# Shaping a nanobody against arsenate reductase

The nanobody covers a mostly helical surface of bacterial arsenate reductase, where charged side chains lie beside nonpolar patches and exposed backbone groups. All structures here, and whether each change raises or lowers binding, come from computation and have not been checked by experiment.

Target sequence: MLLICYPKCSTCQKAKKWLDGKDIAYTERNIAEENPTYEELKEWYEKSGLPLKKFFNTSGLLYKSMQLKDKLPGMGEEEQLKLLATDGMLVKRPLVVDGDTVLTGFREVEWTEKLLS

Starting nanobody: EVKLVESGGGLVQPGGSLRLSCAASGFTGIILLMGWYRQTPGKQRDLVADIYINGRIYYGDSVKGRFTISRDNTKNTVYLQMNSLKPEDTAVYYCAALYLGAVIARYWGQGTQVTVSS

Folding the sequences together gives this model.
């Protein structure tokens, strides 16, 4: 299982604590130092069944400074995937990739359902 | 007015080289990435190479190791060095830019023909 985090993010720390408490093994990747590539984001998006908006860090400073709330409507999916690949701080974290399971953001009920059932 | 102008296309023999240039003008916001696409008749435009604002470069599988994308220090000009050219590389080559302005949009150049034949 791949866990993509920003080390200073409190939500990422909560997710790691939850995973460790369940004895779930994972490989950690720094979202800023090894940001997701276009190829990875496209694959994960297509496997996840999630709306592409779920991959954006909508509470992040970069998302807000680029005014993406107003600009993303009307952008095609290809352009949004390329935009996400420009900076890891645009990508929602924590991000889990485990086979065909892709999770964005830590939500304990969802993670219990997808990772423990 | 946002404008992309390609140059450097032409006719070359197999195994030869060409260097394409794309100059961007009229951009008052941020160019998030620039790149090259190519198209043969009846097909969609295929990605050749992208260079991102953070310096990351991505190549299409068919051109890896043969083509090199680079950017001028001005950030508004990109180049495509095409080596070991094959007949399969024959296409119209388009410059593209993803631009962050009032909207986020992709802009295209008019294209430059590259023909590889003996």
């Amino acid at each position: 299982m791949l866990l993509i985090c920003y080390p200073k993010c409190s939500t990422c720390q909560k997710a790691k604590k939850w995973l460790d408490g369940k004895d779930i093994a994972y490989t950690e990747r720094n979202i800023a130092e090894e940001n997701p590539t276009y190829e990875e984001l496209k694959e994960w998006y297509e496997k996840s069944g999630l709306p592409l908006k779920k991959f954006f860090n909508t509470s992040g400073l970069l998302y807000k400074s680029m005014q993406l709330k107003d600009k993303l409507p009307g952008m095609g999916e290809e352009e949004q995937l390329k935009l996400l690949a420009t900076d890891g701080m645009l990508v929602k974290r924590p991000l889990v990739v485990d086979g065909d399971t892709v999770l964005t953001g830590f939500r304990e009920v969802e993670w219990t359902e997808k990772l423990l059932s | 007015e946002v404008k992309l102008v390609e140059s450097g296309g032409g006719l070359v023999q197999p195994g030869g080289s060409l260097r394409l240039s794309c100059a961007a003008s009229g951009f008052t916001g941020i160019i998030l990435l620039m790149g090259w696409y190519r198209q043969t008749p009846g097909k969609q435009r295929d990605l050749v190479a992208d260079i991102y604002i953070n310096g990351r470069i991505y190549y299409g599988d068919s051109v890896k190791g043969r083509f090199t994308i680079s950017r001028d220090n001005t950030k508004n000009t990109v180049y495509l060095q095409m080596n070991s050219l094959k007949p399969e590389d024959t296409a119209v080559y388009y410059c593209a830019a993803l631009y962050l302005g009032a909207v986020i949009a992709r802009y295209w150049g008019q294209g430059t023909q590259v023909t590889v034949s003996s």

Numbering is sequential along each chain, with no antibody scheme. Each variant is made from, and compared with, the incumbent, the best design so far.

## CDR2 and the flanking loops

The first variant changes binder Asn54 to Ile, Arg56 to Thr and Ile104 to Leu, and computed binding goes down sharply. Originally, Asn54 hydrogen-bonds to the backbone of target Thr86, Arg56 to that of target Asn35 and Pro36, and Ile104 rests on target Lys71 and Met75. The variant cannot be placed reliably, so lost hydrogen bonds are only a possible cause.

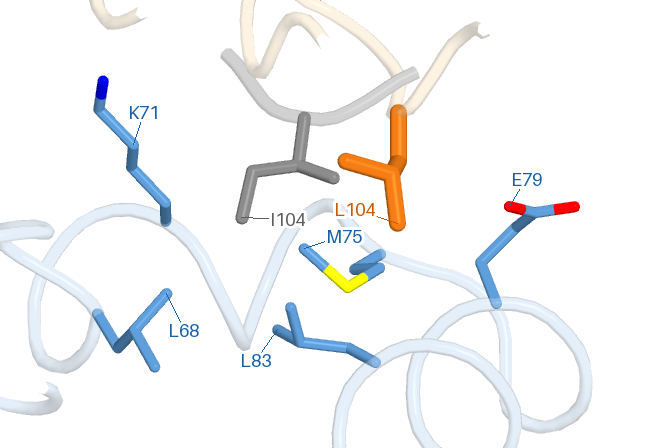
Ile104 to Leu near target Lys71, Met75 and Leu83, with the old side chain gray, the new one orange and target residues blue. Here and below, any dashes link polar atoms that lie close in one sampled model; some don't hold up in repeat predictions, and the text doesn't count them.

Swapping binder Leu32 to Phe, Tyr58 to Val and Val103 to Thr scores far below the starting design. Tyr58 hydrogen-bonds to target Glu39, while Leu32 only grazes the target and Val103 makes no lasting contact. No dependable complex emerges, and no single swap can be blamed.

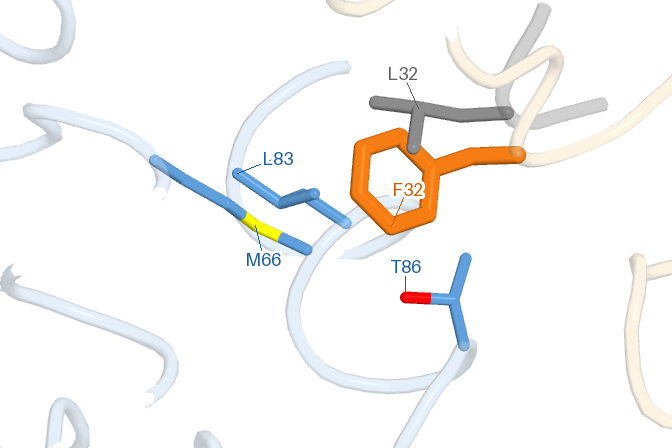
Leu32 to Phe beside target Met66, Leu83 and Thr86.

Changing binder Arg56 to Gln and Ile57 to Leu is expected to enhance affinity, and both swaps are kept. Gln56 still lies against target Thr37, but trades arginine's hydrogen bonds with target Asn35 and Pro36 for bonds to the backbone of target Tyr38 and Ala85. Binder Asn54 gains a bond to that Ala85 backbone, and binder Lys64 forms a salt bridge with target Glu39. Position 57 has no steady contact either way, so the shorter amide at 56 may be seating the loop better, although the swaps are not separated.

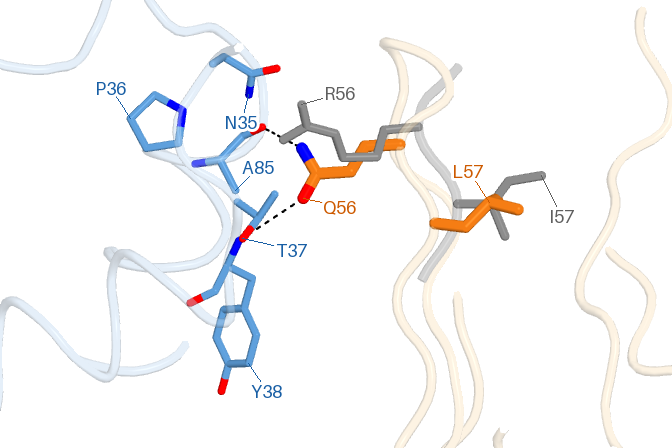
Arg56 to Gln and Ile57 to Leu with target Asn35 through Tyr38 and Ala85.

Binder Asn54 to Trp is predicted to be very harmful. Asparagine nestles against target Thr86 and hydrogen-bonds to the backbone there and at Ala85. The variant has no credible placement, suggesting that a bulky indole cannot replace this compact polar group.

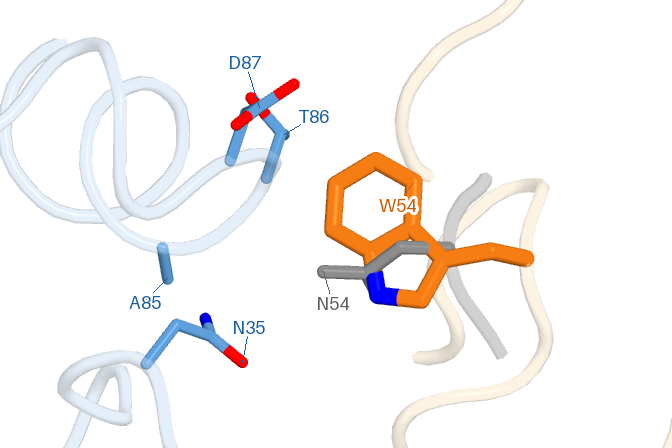
Asn54 to Trp, overlaid on the earlier pose, near target Ala85, Thr86 and Asp87.

With binder Tyr58 to Val alone, predicted binding is greatly improved, and this variant becomes the incumbent. Tyrosine touches target Tyr38 and Glu39, whereas valine touches only Tyr38. Binder Asp61 also ceases to sit near target Glu39, so relief of charge repulsion may contribute. The same swap appeared in the second variant, showing that a poor combination need not condemn each member.

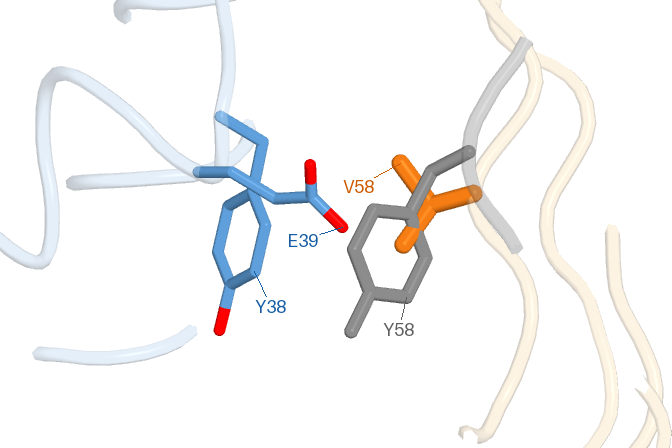
Tyr58 to Val beside target Tyr38 and Glu39.

## CDR3 near target Lys71

Binder Ile104 to Leu is expected to reduce affinity. Leucine gives up packing against target Lys71 and Met75, instead touching target Leu83 and making a backbone hydrogen bond with Lys71. Binder Ile53 and Asn54 lose their packing against target Thr86, as does binder Leu98 against target Glu79. Moving one methyl branch apparently disturbs the wider interface.

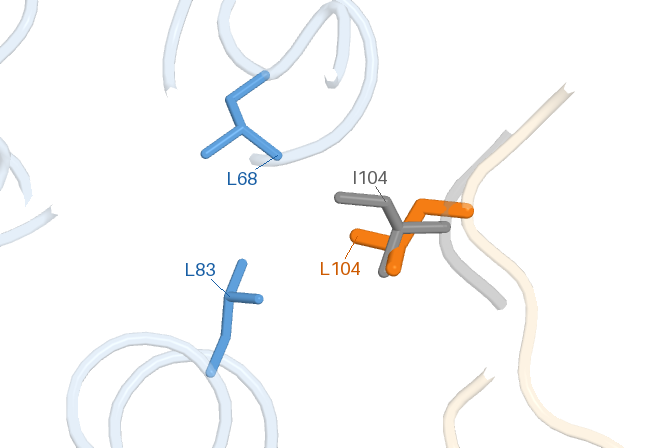
Ile104 to Leu near target Leu68 and Leu83, with the old binder overlaid on the new pose.

## Around target Lys82 and Thr86

Changing binder Asp50 to Thr, Ile53 to Leu and Gln56 to Ile sends computed binding steeply down. In the incumbent, Asp50 forms a salt bridge with target Lys82, Ile53 touches target Thr86, and Gln56 bonds to the target backbone. The new arrangement is uncertain, but removing both the charge and the amide is plausibly costly.

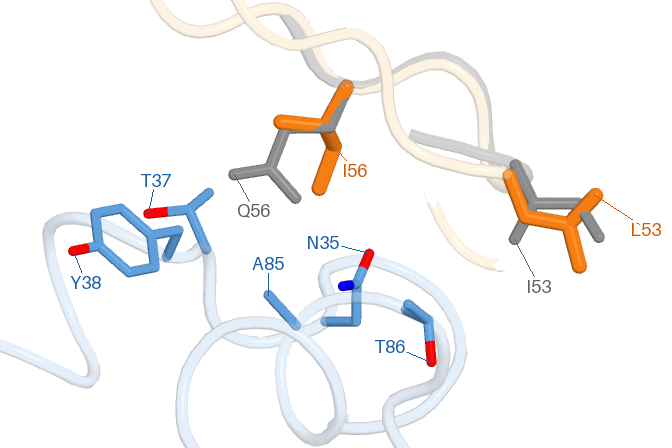
Gln56 to Ile and Ile53 to Leu, overlaid on the earlier pose, near target Tyr38, Ala85 and Thr86.

The combination of binder Leu32 to Met, Asn54 to Asp and Gly101 to Ile scores far below the incumbent and yields no trustworthy complex. Unlike asparagine, a charged aspartate side chain cannot donate hydrogen bonds to target backbone carbonyls. Isoleucine may also strain the loop where Gly101 bonds through its backbone to target Lys71.

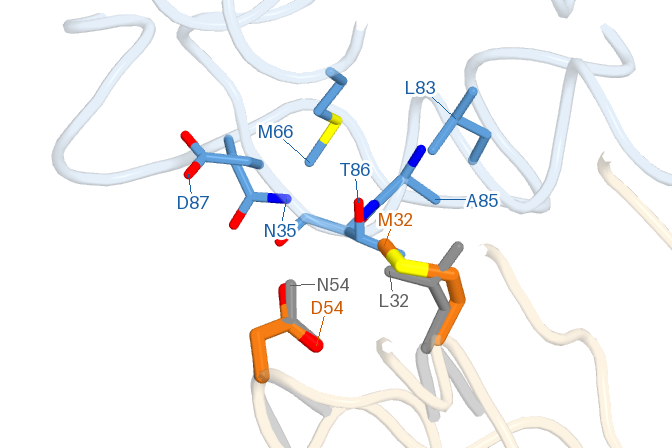
Asn54 to Asp and Leu32 to Met, overlaid on the earlier pose, near target Met66, Ala85 and Thr86.

Predicted binding is greatly reduced by binder Leu33 to Met, Gly101 to Ala and Ala102 to Pro. Beforehand, Leu33 leans on target Lys82, while Gly101 bonds to target Lys71 and Ala102 brushes it. Alanine and proline may restrict CDR3 unfavorably, though there is no reliable structure to check.

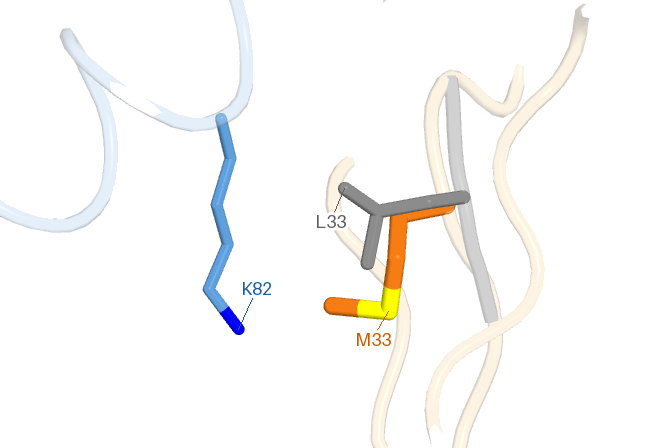
Leu33 to Met, overlaid on the earlier pose, beside target Lys82.

Binder Asp50 to Tyr with Tyr52 to Trp is predicted to be severely harmful. The swaps remove an acidic partner of target Lys82 and enlarge the ring lying across target Lys82, Ala85 and Thr86. Either could explain why the variant finds no convincing fit.

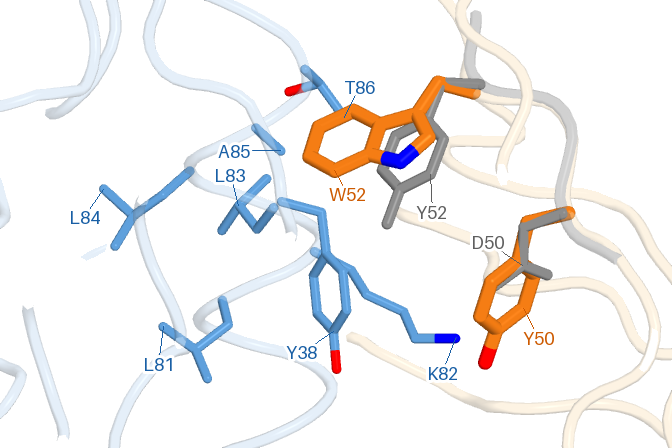
Tyr52 to Trp and Asp50 to Tyr, overlaid on the earlier pose, near target Tyr38 and Leu81 through Thr86.

Swapping binder Leu32 to Gln and Leu33 to Glu is expected to reduce affinity greatly. An acid near target Lys82 might seem attractive, but leucine probably suits that lysine's hydrocarbon stem. With the complex unresolved, loss of nonpolar packing remains an inference.

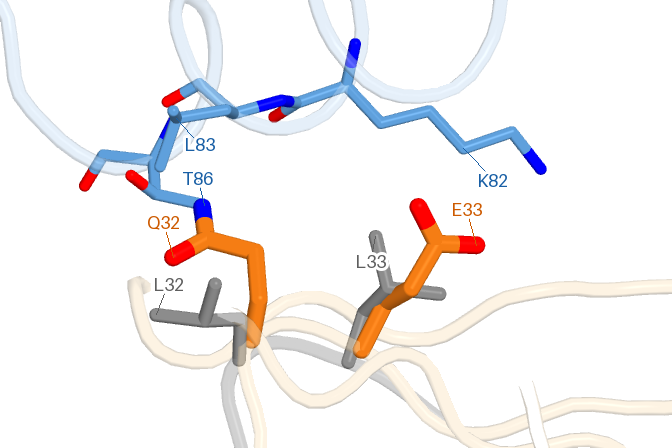
Leu32 to Gln and Leu33 to Glu, overlaid on the earlier pose, near target Lys82, Leu83 and Thr86.

Binder Tyr52 to Met with Ile104 to Asn scores far below the incumbent. Met52 retains tyrosine's partners and adds target Tyr38. Asn104 touches target Lys71 and bonds to its backbone, but loses target Met75. Binder Leu32 and Leu100 even gain packing, so the contacts do not explain so large a drop.

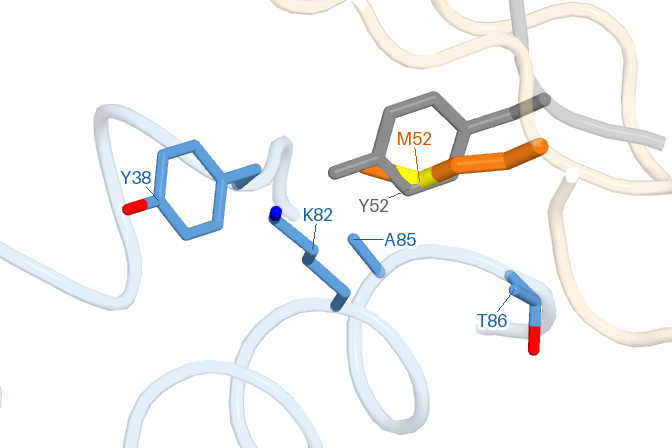
Tyr52 to Met among target Tyr38, Lys82, Ala85 and Thr86.

Computed binding goes far down with binder Leu33 to Ala, Tyr52 to Glu and Arg106 to Glu. The first two swaps strip nonpolar surface from around target Lys82. The third replaces the salt-bridge partner of target Glu79 with a like charge. Both effects could matter, but the variant's position is too uncertain to tell.

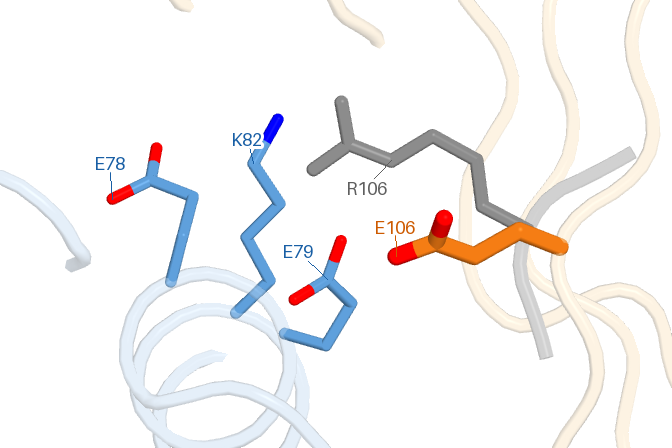
Arg106 to Glu, overlaid on the earlier pose, near target Glu78, Glu79 and Lys82.

Changing binder Leu33 to Phe, Tyr52 to Leu and Ile104 to Leu is predicted to be helpful, and all three swaps pass into the incumbent. Phe33 extends its reach from target Lys82 to Glu79 and Leu83, while the smaller Leu52 preserves tyrosine's contacts. Leu104 rests on target Lys71 and makes a backbone hydrogen bond to it, as binder Gly101 loses its own.

Elsewhere, binder Tyr37 and Leu47 engage target Glu78 and binder Leu32 settles on target Met66, although binder Gln56 and Leu98 release target Ala85 and Glu79, respectively. Growth at 33 may complement shrinkage at 52, but no swap can take sole credit, and Leu104 alone was predicted to be harmful.

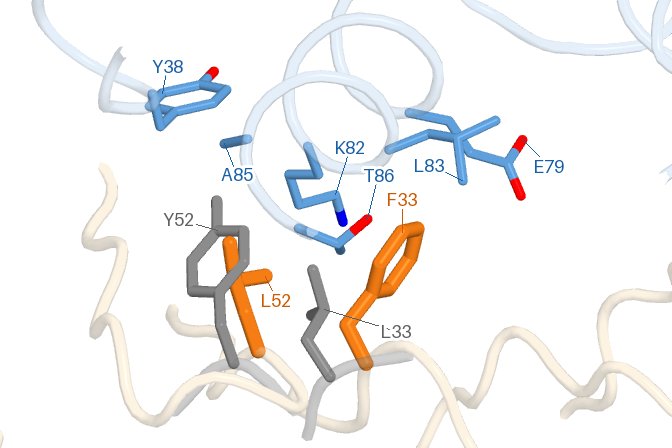
Tyr52 to Leu and Leu33 to Phe with target Glu79, Lys82, Leu83, Ala85 and Thr86.

With binder Leu52 to Tyr and Val58 to Thr, predicted binding is sharply reduced and no clear binding mode remains. Tyrosine was accommodated alongside binder Leu33 but may fit poorly with Phe33. Alternatively, threonine's hydroxyl may be unwelcome where valine meets target Tyr38.

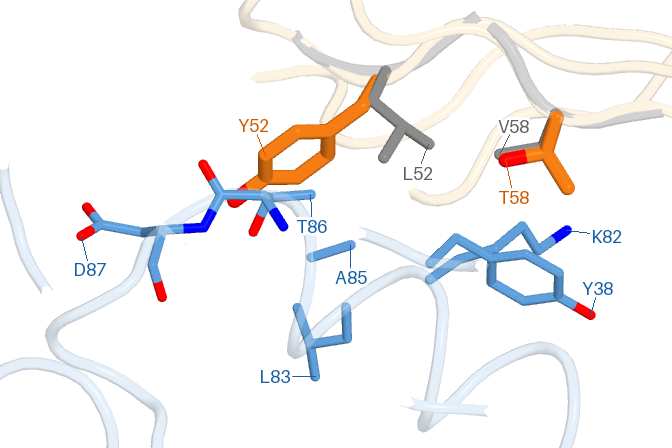
Leu52 to Tyr and Val58 to Thr, overlaid on the earlier pose, near target Tyr38, Lys82 and Thr86.

Binder Phe33 to Tyr with Asp50 to Gln is expected to reduce affinity greatly. One swap adds a hydroxyl to the ring against target Glu79, Lys82 and Leu83, and the other removes the charge paired with Lys82. The resulting geometry is unreliable, but the outcome matches the earlier variants lacking Asp50.

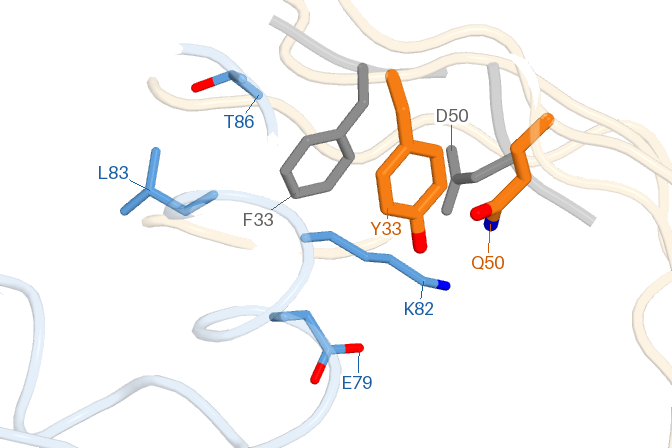
Phe33 to Tyr and Asp50 to Gln near target Glu79, Lys82, Leu83 and Thr86.

On its own, binder Leu52 to Trp scores far below the incumbent. Leucine fits against target Lys82, Ala85 and Thr86, whereas the tryptophan variant cannot be seated with confidence. Its double ring is probably too large for this space.

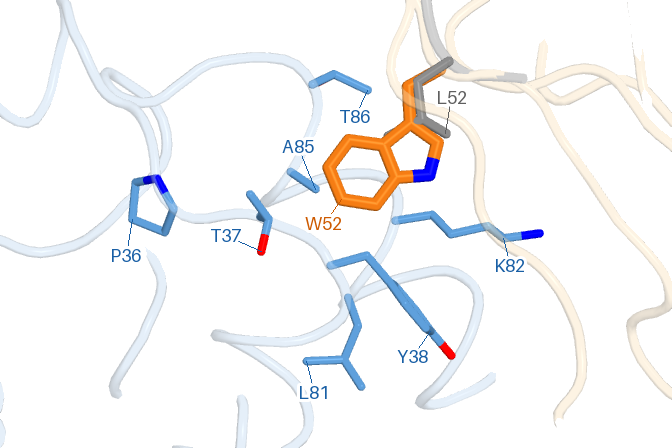
Leu52 to Trp, overlaid on the earlier pose, near target Tyr38, Lys82, Ala85 and Thr86.

## The rim of the interface

After binder Leu32 to Ile and Tyr59 to Asp, predicted binding is essentially unchanged, and the incumbent stays. Ile32 only skims target Met66, where leucine packed, and position 59 has no lasting contact in either form. Binder Gln56 regains its bond to target Ala85 and binder Asp61 pairs with target Lys42, perhaps offsetting the looser packing.

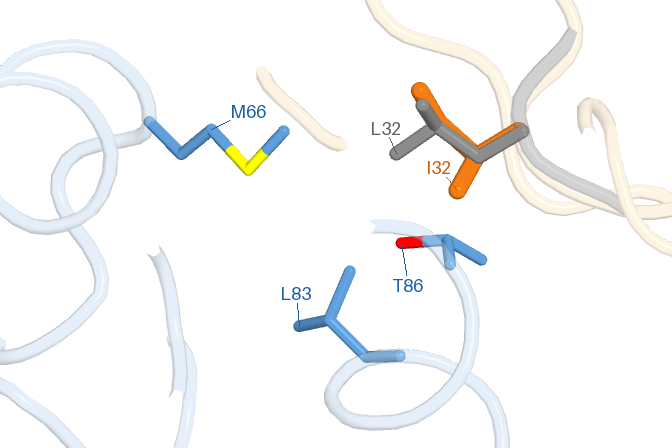
Leu32 to Ile near target Met66, Leu83 and Thr86.

## The whole interface

The best design carries Leu33 to Phe, Tyr52 to Leu, Arg56 to Gln, Ile57 to Leu, Tyr58 to Val and Ile104 to Leu. Its predicted binding is greatly improved over the start, and its interface is modelled with confidence.

Final nanobody: EVKLVESGGGLVQPGGSLRLSCAASGFTGIILFMGWYRQTPGKQRDLVADILINGQLVYGDSVKGRFTISRDNTKNTVYLQMNSLKPEDTAVYYCAALYLGAVLARYWGQGTQVTVSS

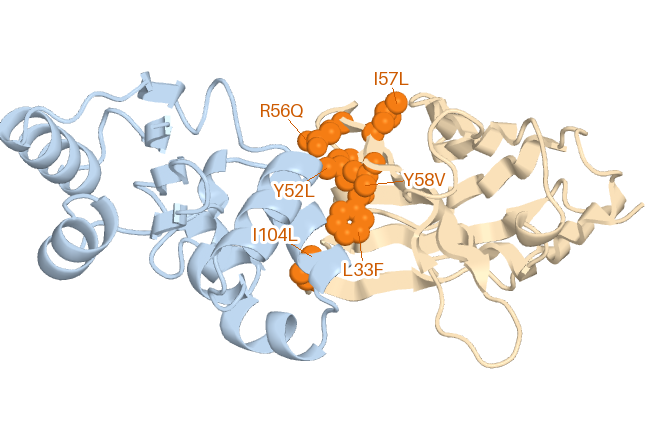
The final complex, with the target pale blue, the binder pale orange and side chains that differ from the start as orange spheres.

The predictions favor a binder that surrounds target Lys82 with an acid at position 50 and nonpolar side chains at 33 and 52, best as phenylalanine and leucine together. They favor amides at binder 54 and 56 to hydrogen-bond with the target backbone, and a small hydrophobe at 58 against target Tyr38. Around this center, binder Lys64 and Arg106 pair with target Glu39 and Glu79, binder Tyr37 bonds to target Glu78 and Lys82, and binder leucines 32, 100 and 104 cover target Met66 and Lys71.

The clearest predicted liability is tryptophan at binder 52 or 54. Removing Asp50, replacing Gly101 and placing acids at 33, 52, 54 or 106 also look unfavorable, although that evidence comes only from combined swaps.